# Side-chain edits to a nanobody against a bacterial cytochrome c domain-containing protein

The starting design was a 117-residue nanobody (VHH), modelled against a bacterial cytochrome c domain-containing protein. All structures and changes in binding described here were computed, and none was measured.

Target sequence: MATAWKVGSDIDAWCTRCKMSLGHTILAMVGGRPVRVRCNTCHGEHNYRGPAGADPRKGSWEPREVRERREAKPSVTSWEALLAGKDLSRARKYSAKETYAAEEVIQHPSFGIGLVQEVRGDKIQVAFKADVKTLVHGK

Starting design: QVQLAESGGGLVQPGGSLRLSCSASGGFSSILLMGWYRQAPGKQRELVASIGLLGGGVTNYADSVKGRFTISRDNVEKRVYLEMNNLKPEDTAVYYCNALTYFGIYWGQGTQVTVSS

Residues are numbered sequentially along each chain, not by an antibody scheme. The nanobody sat across a helix, a loop and strand segments of the target. In its CDR3 loop, Leu100 lay against target Trp79, Leu83 and Ile113, and Ile105 against target Leu88 and Ile113. Binder Tyr102 and Phe103 hydrogen-bonded through their backbones to target Ile113 and Gln107, respectively. CDR1 and CDR2 met the helix and its neighbouring residues, while the framework, including Tyr37, Arg45 and Trp107, covered the target loop around Leu88 and Ser89.

Each candidate was made from the running best and compared with it. All edits were in the binder.

Candidate 1. Ile105→Leu, in CDR3, was expected to reduce affinity. Isoleucine had nestled against target Leu88 and Ile113, whereas the leucine variant could not be placed with confidence. The two side chains are equally large and similarly hydrophobic but branch at different carbons, which suggested that shape mattered here. The starting design remained the running best.

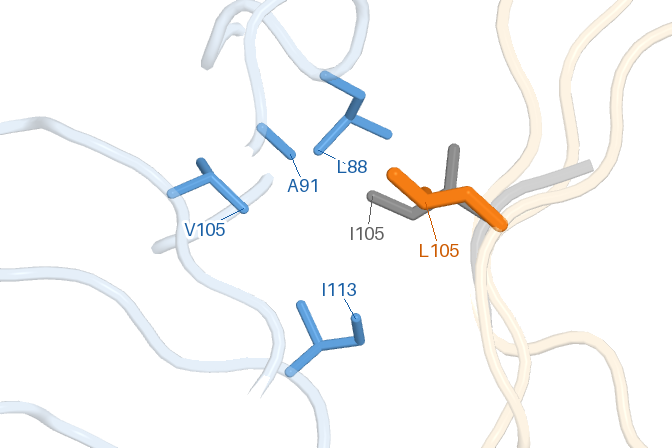
Ile105→Leu near target Leu88 and Ile113, with the old side chain in gray, the new one in orange and target residues in blue. The close-ups each come from a single predicted structure, whose polar contacts are dashed; the text goes by what most predictions agree on, which may be fewer bonds.

Candidate 2. For Ile105→Ala, the predicted effect was strongly negative, and the edit was dropped. No reliable binding arrangement emerged. Alanine's single methyl group probably could not reach across target Leu88 and Ile113 as isoleucine had.

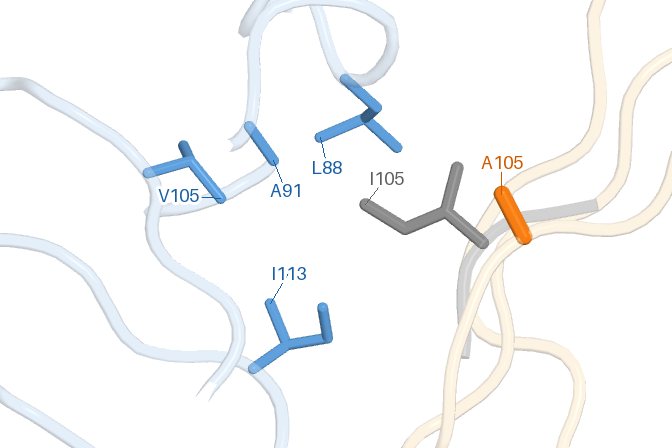
Ile105→Ala beside target Leu88, Ala91 and Ile113.

Candidate 3. Gly52→Ala and Val58→Leu in CDR2, together with Ile105→Met, were expected to reduce affinity sharply and were not kept. Gly52 had only grazed target Glu80, and Val58 had no stable partner. Flexible methionine may have been a poor substitute for isoleucine's compact shape, but the complex was too uncertain to separate the three edits.

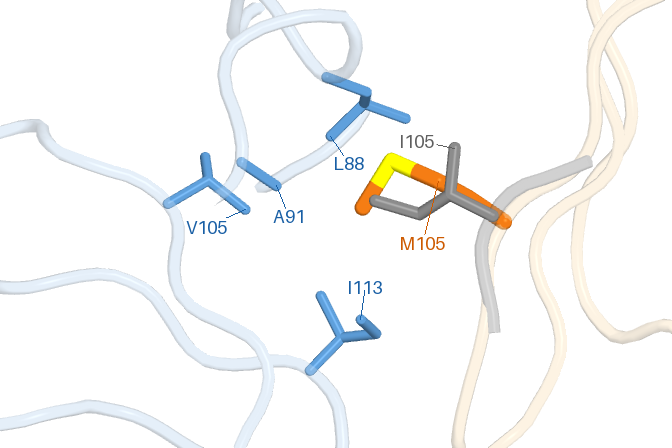
Ile105→Met with target Leu88, Ala91 and Ile113.

Candidate 4. Phe28→Arg in CDR1, Leu54→Trp in CDR2 and Leu100→Phe had a large negative predicted effect and were discarded. Phe28 had made no lasting contact, Leu54 had rested on target Val76, and Leu100 on target Trp79, Leu83 and Ile113. Larger rings might have crowded either leucine site, although no dependable structure was available to show this.

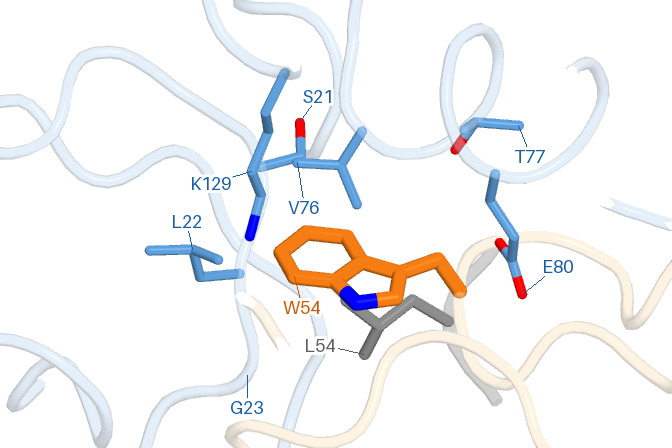
Leu54→Trp laid onto the earlier pose, near target Val76, Thr77 and Glu80.

Candidate 5. Leu100→Val alone was expected to reduce affinity, so leucine stayed. The variant's position on the target was uncertain. Valine is one carbon smaller and branches closer to the backbone, so it plausibly fell short of the hydrophobic patch formed by target Trp79, Leu83 and Ile113.

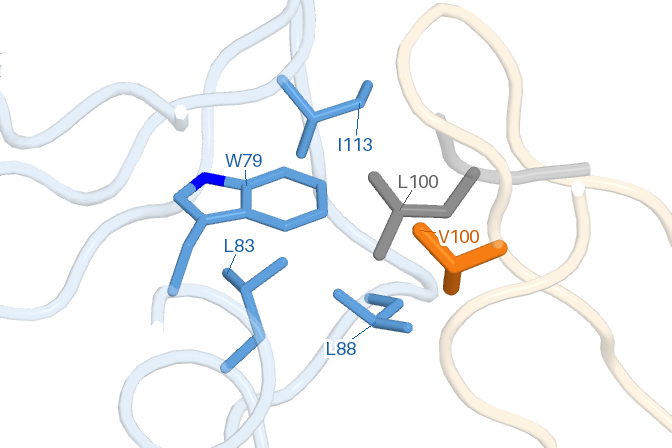
Leu100→Val among target Trp79, Leu83, Leu88 and Ile113.

Candidate 6. With Asn98→Gln, Leu100→Tyr and Tyr102→Phe, all in CDR3, the predicted effect was strongly negative, and none was retained. Asn98 had only brushed target Leu88, while Tyr102 had leaned on target Lys129. The edits lengthened an amide, put a polar-tipped ring at the hydrophobic patch and removed a hydroxyl group. Without a trustworthy pose, the cause remained unresolved.

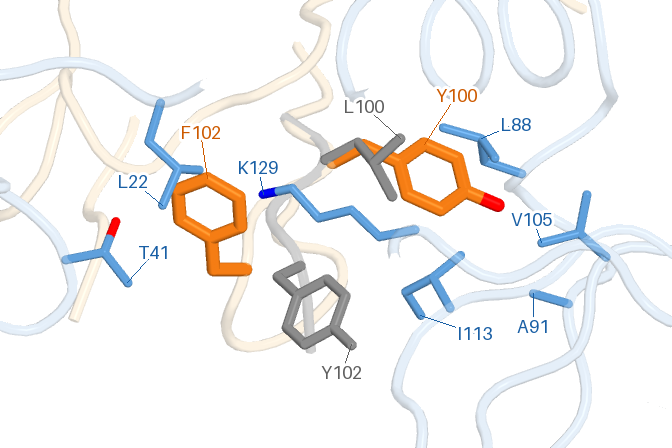
Tyr102→Phe and Leu100→Tyr laid onto the earlier pose, with target Leu88, Ile113 and Lys129.

Candidate 7. Ser50→Tyr and Leu53→Met in CDR2, with Ile105→Val, were expected to reduce affinity greatly and were set aside. Ser50 had lain at the edge of target Ala84, and the Leu53 backbone had hydrogen-bonded to target Glu80. The variant found no convincing placement. Valine kept isoleucine's branching but lost a carbon, and tyrosine added much bulk at position 50, so either could have contributed.

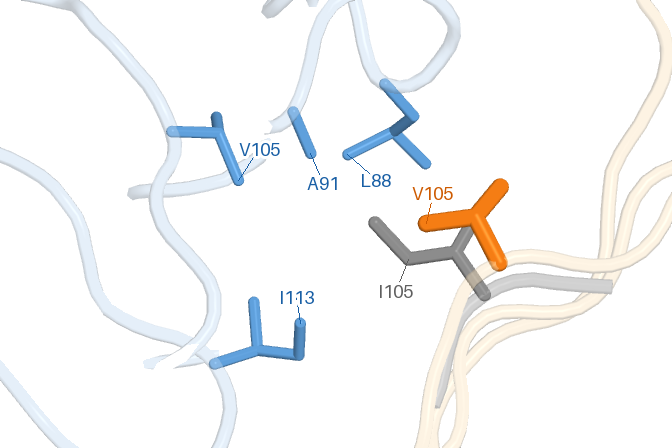
Ile105→Val next to target Leu88, Ala91 and Ile113.

Candidate 8. Val58→Ile left predicted affinity essentially unchanged. Neither side chain engaged the target consistently, as suited a position outside the contact surface. Binder Phe103 picked up a contact with target Ser110, without evident benefit. The starting design was still the running best.

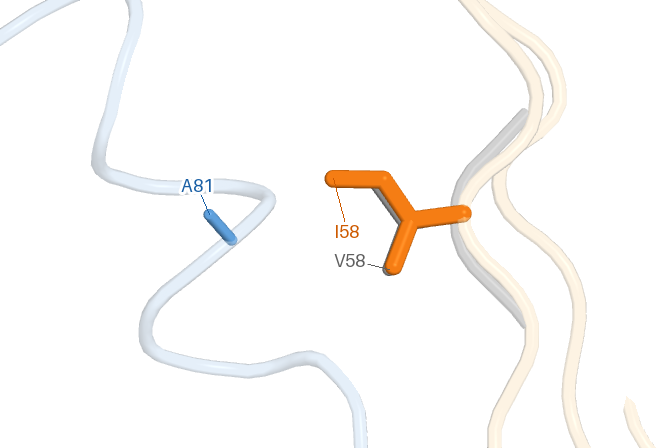
Val58→Ile with target Ala81, the old binder laid onto the new pose.

Candidate 9. The predicted effect of Leu32→Tyr in CDR1, Leu100→Phe and Tyr102→Glu was strongly negative, and the set was dropped. Leu32 and Leu100 had both touched target Trp79, so two larger rings might have competed for space there. Glutamate could in principle have paired with target Lys129, which Tyr102 had contacted, but no reliable complex supported either idea.

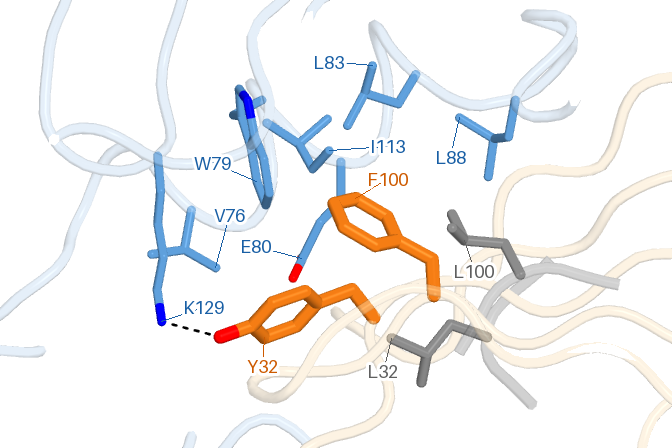
Leu100→Phe and Leu32→Tyr around target Trp79, Leu83 and Lys129.

Candidate 10. Phe28→Leu, Tyr102→Asn and Phe103→Tyr were together predicted to be about neutral and were not carried forward. Position 28 still had no steady partner. Asn102 preserved the backbone hydrogen bond with target Ile113 and the contact with target Lys129, so neither required a ring. Tyr103 kept its links to target Gln107 and Gly112 but lost target Phe111, and binder Gln44 no longer lay against target Arg90.

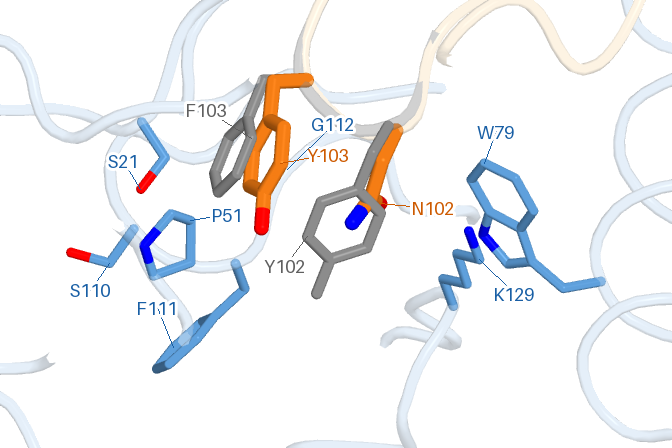
Phe103→Tyr and Tyr102→Asn near target Phe111, Gly112 and Lys129.

Candidate 11. Tyr102→Gln was expected to enhance affinity greatly, and this candidate became the running best. Like tyrosine, glutamine paired its backbone with target Ile113 and rested against target Lys129. Binder Leu100 now also reached target Leu88. A slimmer, flexible polar side chain may have let CDR3 settle more closely, although so small a change in contacts did not fully explain the size of the gain.

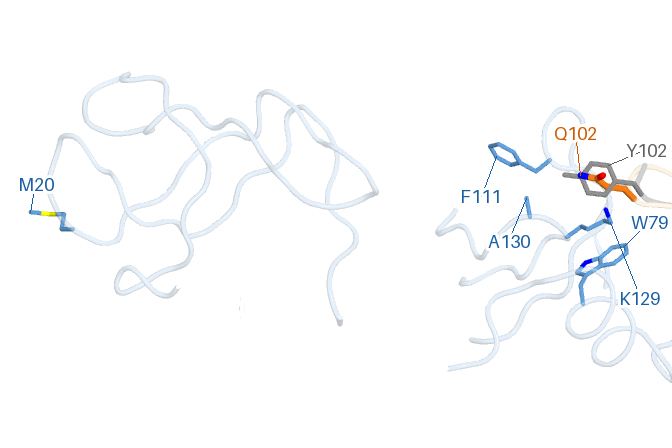
Tyr102→Gln beside target Trp79, Phe111 and Lys129.

Candidate 12. Leu32→Pro, Leu33→Glu and Ile105→Val were expected to reduce affinity severely, and the Gln102 design stood. In that design, Leu32 touched target Trp79 and Lys129, and Leu33 touched target Ala84. The variant could not be positioned reliably. Proline restricts the backbone, glutamate brought negative charge toward a helix bearing target Glu80, and valine shortened a hydrophobic contact, so each was a plausible liability.

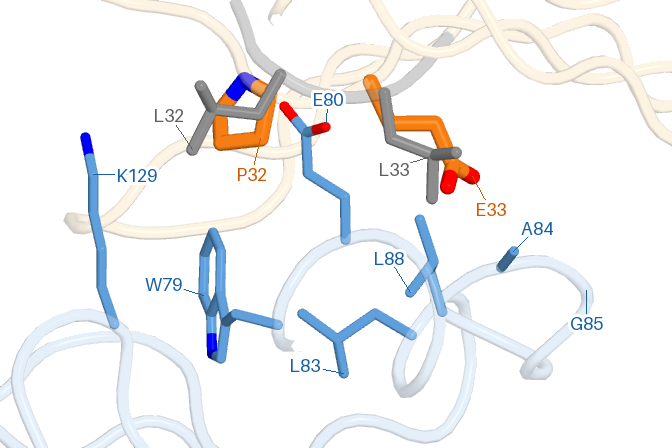
Leu33→Glu and Leu32→Pro near target Trp79, Glu80 and Ala84.

Candidate 13. For Leu53→Asn, Val58→Leu and Ile105→Glu, the predicted effect was strongly negative, and the edits were discarded. Neither CDR2 residue held a stable contact in the running best. Placing a carboxylate against nonpolar target Leu88 and Ile113 seemed the likeliest cause, since burying an unpaired charge is costly, but the edit was not isolated and the pose was uncertain.

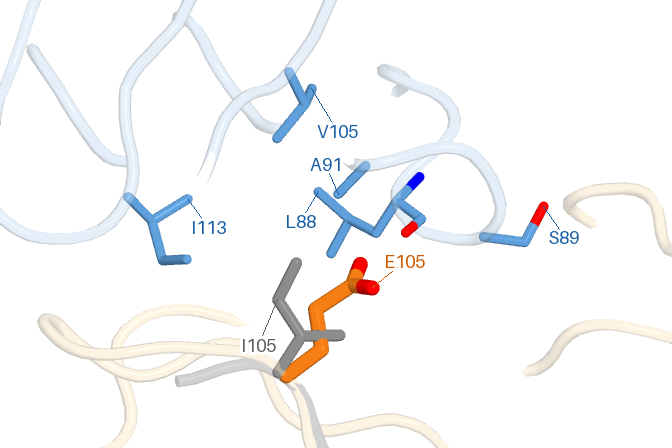
Ile105→Glu laid onto the earlier pose, with target Leu88, Ser89 and Ile113.

Candidate 14. Ser50→Gly, Leu54→Tyr and Leu100→Ile were expected to reduce affinity substantially and were not kept. Glycine gave up the hydrogen bond that Ser50 made to the target Gly85 backbone in the running best. Tyr54, like the leucine before it, only skimmed the target. Ile100 retained target Leu88 and Ile113 but lost Trp79 and Leu83, consistent with branching near the backbone limiting its reach. Binder Ile105 gained a contact with target Gln107, while binder Phe103 lost its hydrogen bond to that residue.

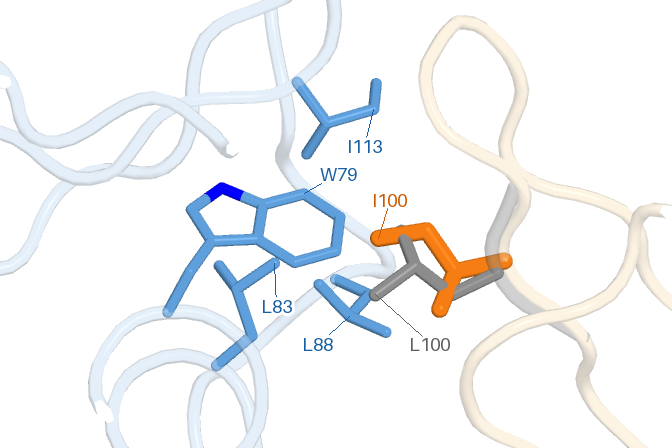
Leu100→Ile among target Trp79, Leu83, Leu88 and Ile113.

Candidate 15. Leu100→Gly, Phe103→Leu and Gly104→Asp had a large negative predicted effect, leaving the running best in place. No credible pose was obtained. The edits removed a side chain that met four hydrophobic target residues, replaced the ring lying over target Phe111 and Gly112, and added charge where glycine had just brushed target Gln107 and Ile113. Lost nonpolar contact was a reasonable, though untested, explanation.

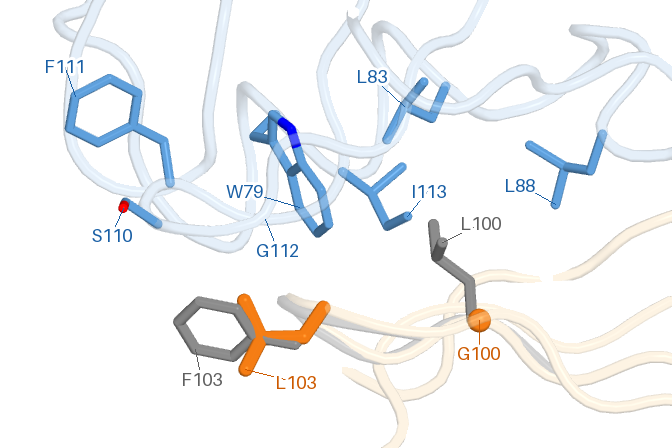
Phe103→Leu and Leu100→Gly laid onto the earlier pose, with target Trp79, Leu83, Phe111 and Gly112.

Candidate 16. Leu32→Tyr, Leu53→Arg and Gly104→Asn were expected to enhance affinity, and all three joined Gln102 in the new running best. Tyr32 kept target Trp79 and Lys129 and extended to Val76. Arg53 formed a salt bridge with target Asp12 and a backbone hydrogen bond to target Glu80, where leucine had no steady contact. The Asn104 amide hydrogen-bonded to target Gln107, and binder Phe103 added target Ser110. Each edit gained a contact, so none could be credited alone. Tyr32 had also appeared in candidate 9, which suggested that its accompanying edits mattered.

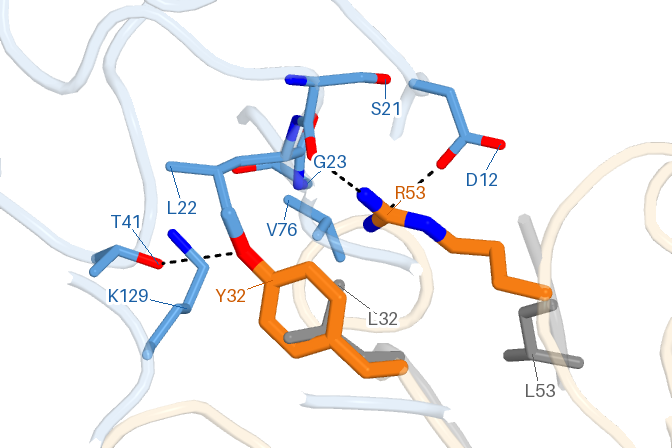
Leu32→Tyr and Leu53→Arg with target Asp12, Val76 and Lys129.

Candidate 17. The predicted effect of Phe28→Tyr, Gly57→Leu in CDR2 and Phe103→Tyr was positive, and this candidate became the running best. Tyr28 lost a marginal contact with target Asp10, and position 57 still did not engage the target. Tyr103 maintained the backbone hydrogen bond to target Gln107 and lay over target Phe111 and Gly112, but no longer Ser110. The binder shifted on the target, and the contacts did not account for the improvement.

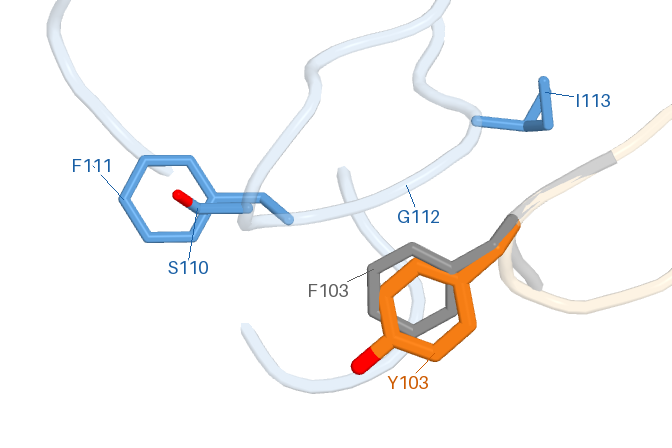
Phe103→Tyr over target Ser110, Phe111, Gly112 and Ile113.

Candidate 18. Leu100→Tyr, Tyr103→Met and Asn104→Asp were expected to reduce affinity markedly and were dropped. Tyr100 touched the same four target residues as leucine. Met103 covered target Ser110, Phe111 and Gly112 but lacked the backbone hydrogen bond to target Gln107. Asp104, whose charged side chain cannot donate a hydrogen bond, also lost its link to Gln107. Binder Leu33 drew away from target Glu80 and Leu83. A new salt bridge between binder Arg53 and target Glu80 apparently did not compensate.

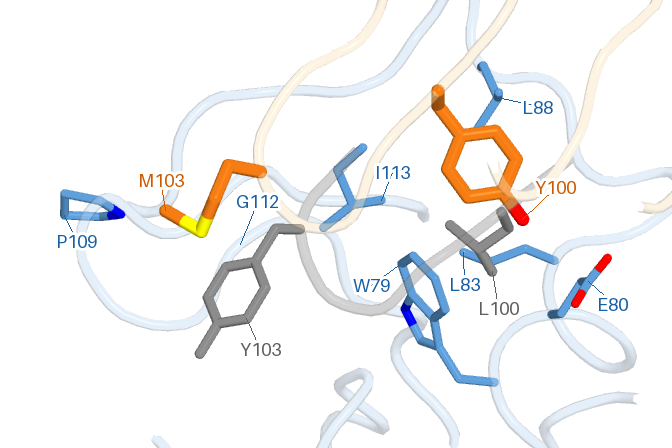
Tyr103→Met and Leu100→Tyr with target Trp79, Leu83, Gly112 and Ile113.

Candidate 17 was the best design overall, with a confidently modelled interface and a large predicted gain in affinity over the start. It carried Phe28→Tyr, Leu32→Tyr, Leu53→Arg, Gly57→Leu, Tyr102→Gln, Phe103→Tyr and Gly104→Asn.

Final design: QVQLAESGGGLVQPGGSLRLSCSASGGYSSIYLMGWYRQAPGKQRELVASIGRLGGLVTNYADSVKGRFTISRDNVEKRVYLEMNNLKPEDTAVYYCNALTQYNIYWGQGTQVTVSS

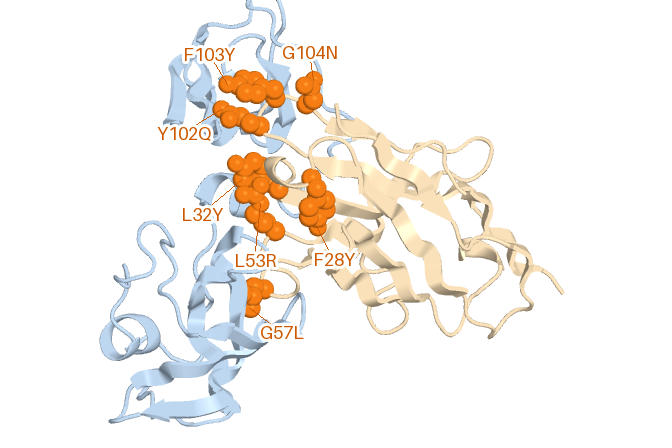
The final complex, with the target in pale blue, the binder in pale orange and side chains that differ from the start as orange spheres.

For this target, the predictions favored precisely shaped aliphatic side chains on the hydrophobic surface: binder Leu100 against target Trp79, Leu83, Leu88 and Ile113, and binder Ile105 against Leu88 and Ile113. Every candidate that changed either position fared worse, although only Val100, Leu105 and Ala105 were tested alone. Binder Leu33 on the helix and the framework contacts along the target loop, notably Tyr37's hydrogen bonds to the Lys86 and Leu88 backbone, persisted in the final design.

Around this core, the predictions favored glutamine at binder position 102, the only gain traced to a single edit, with its backbone paired to target Ile113. They also favored, in combination, an aromatic ring at 103, a neutral amide at 104 facing target Gln107, tyrosine at 32 beside target Trp79 and Lys129, and arginine at 53 near acidic target residues, though its salt bridge to Asp12 was not among the final contacts. They argued against resizing or reshaping binder positions 100 and 105, giving up the hydrogen bonds to target Gln107 and, on evidence from combined edits only, adding acidic side chains at the interface.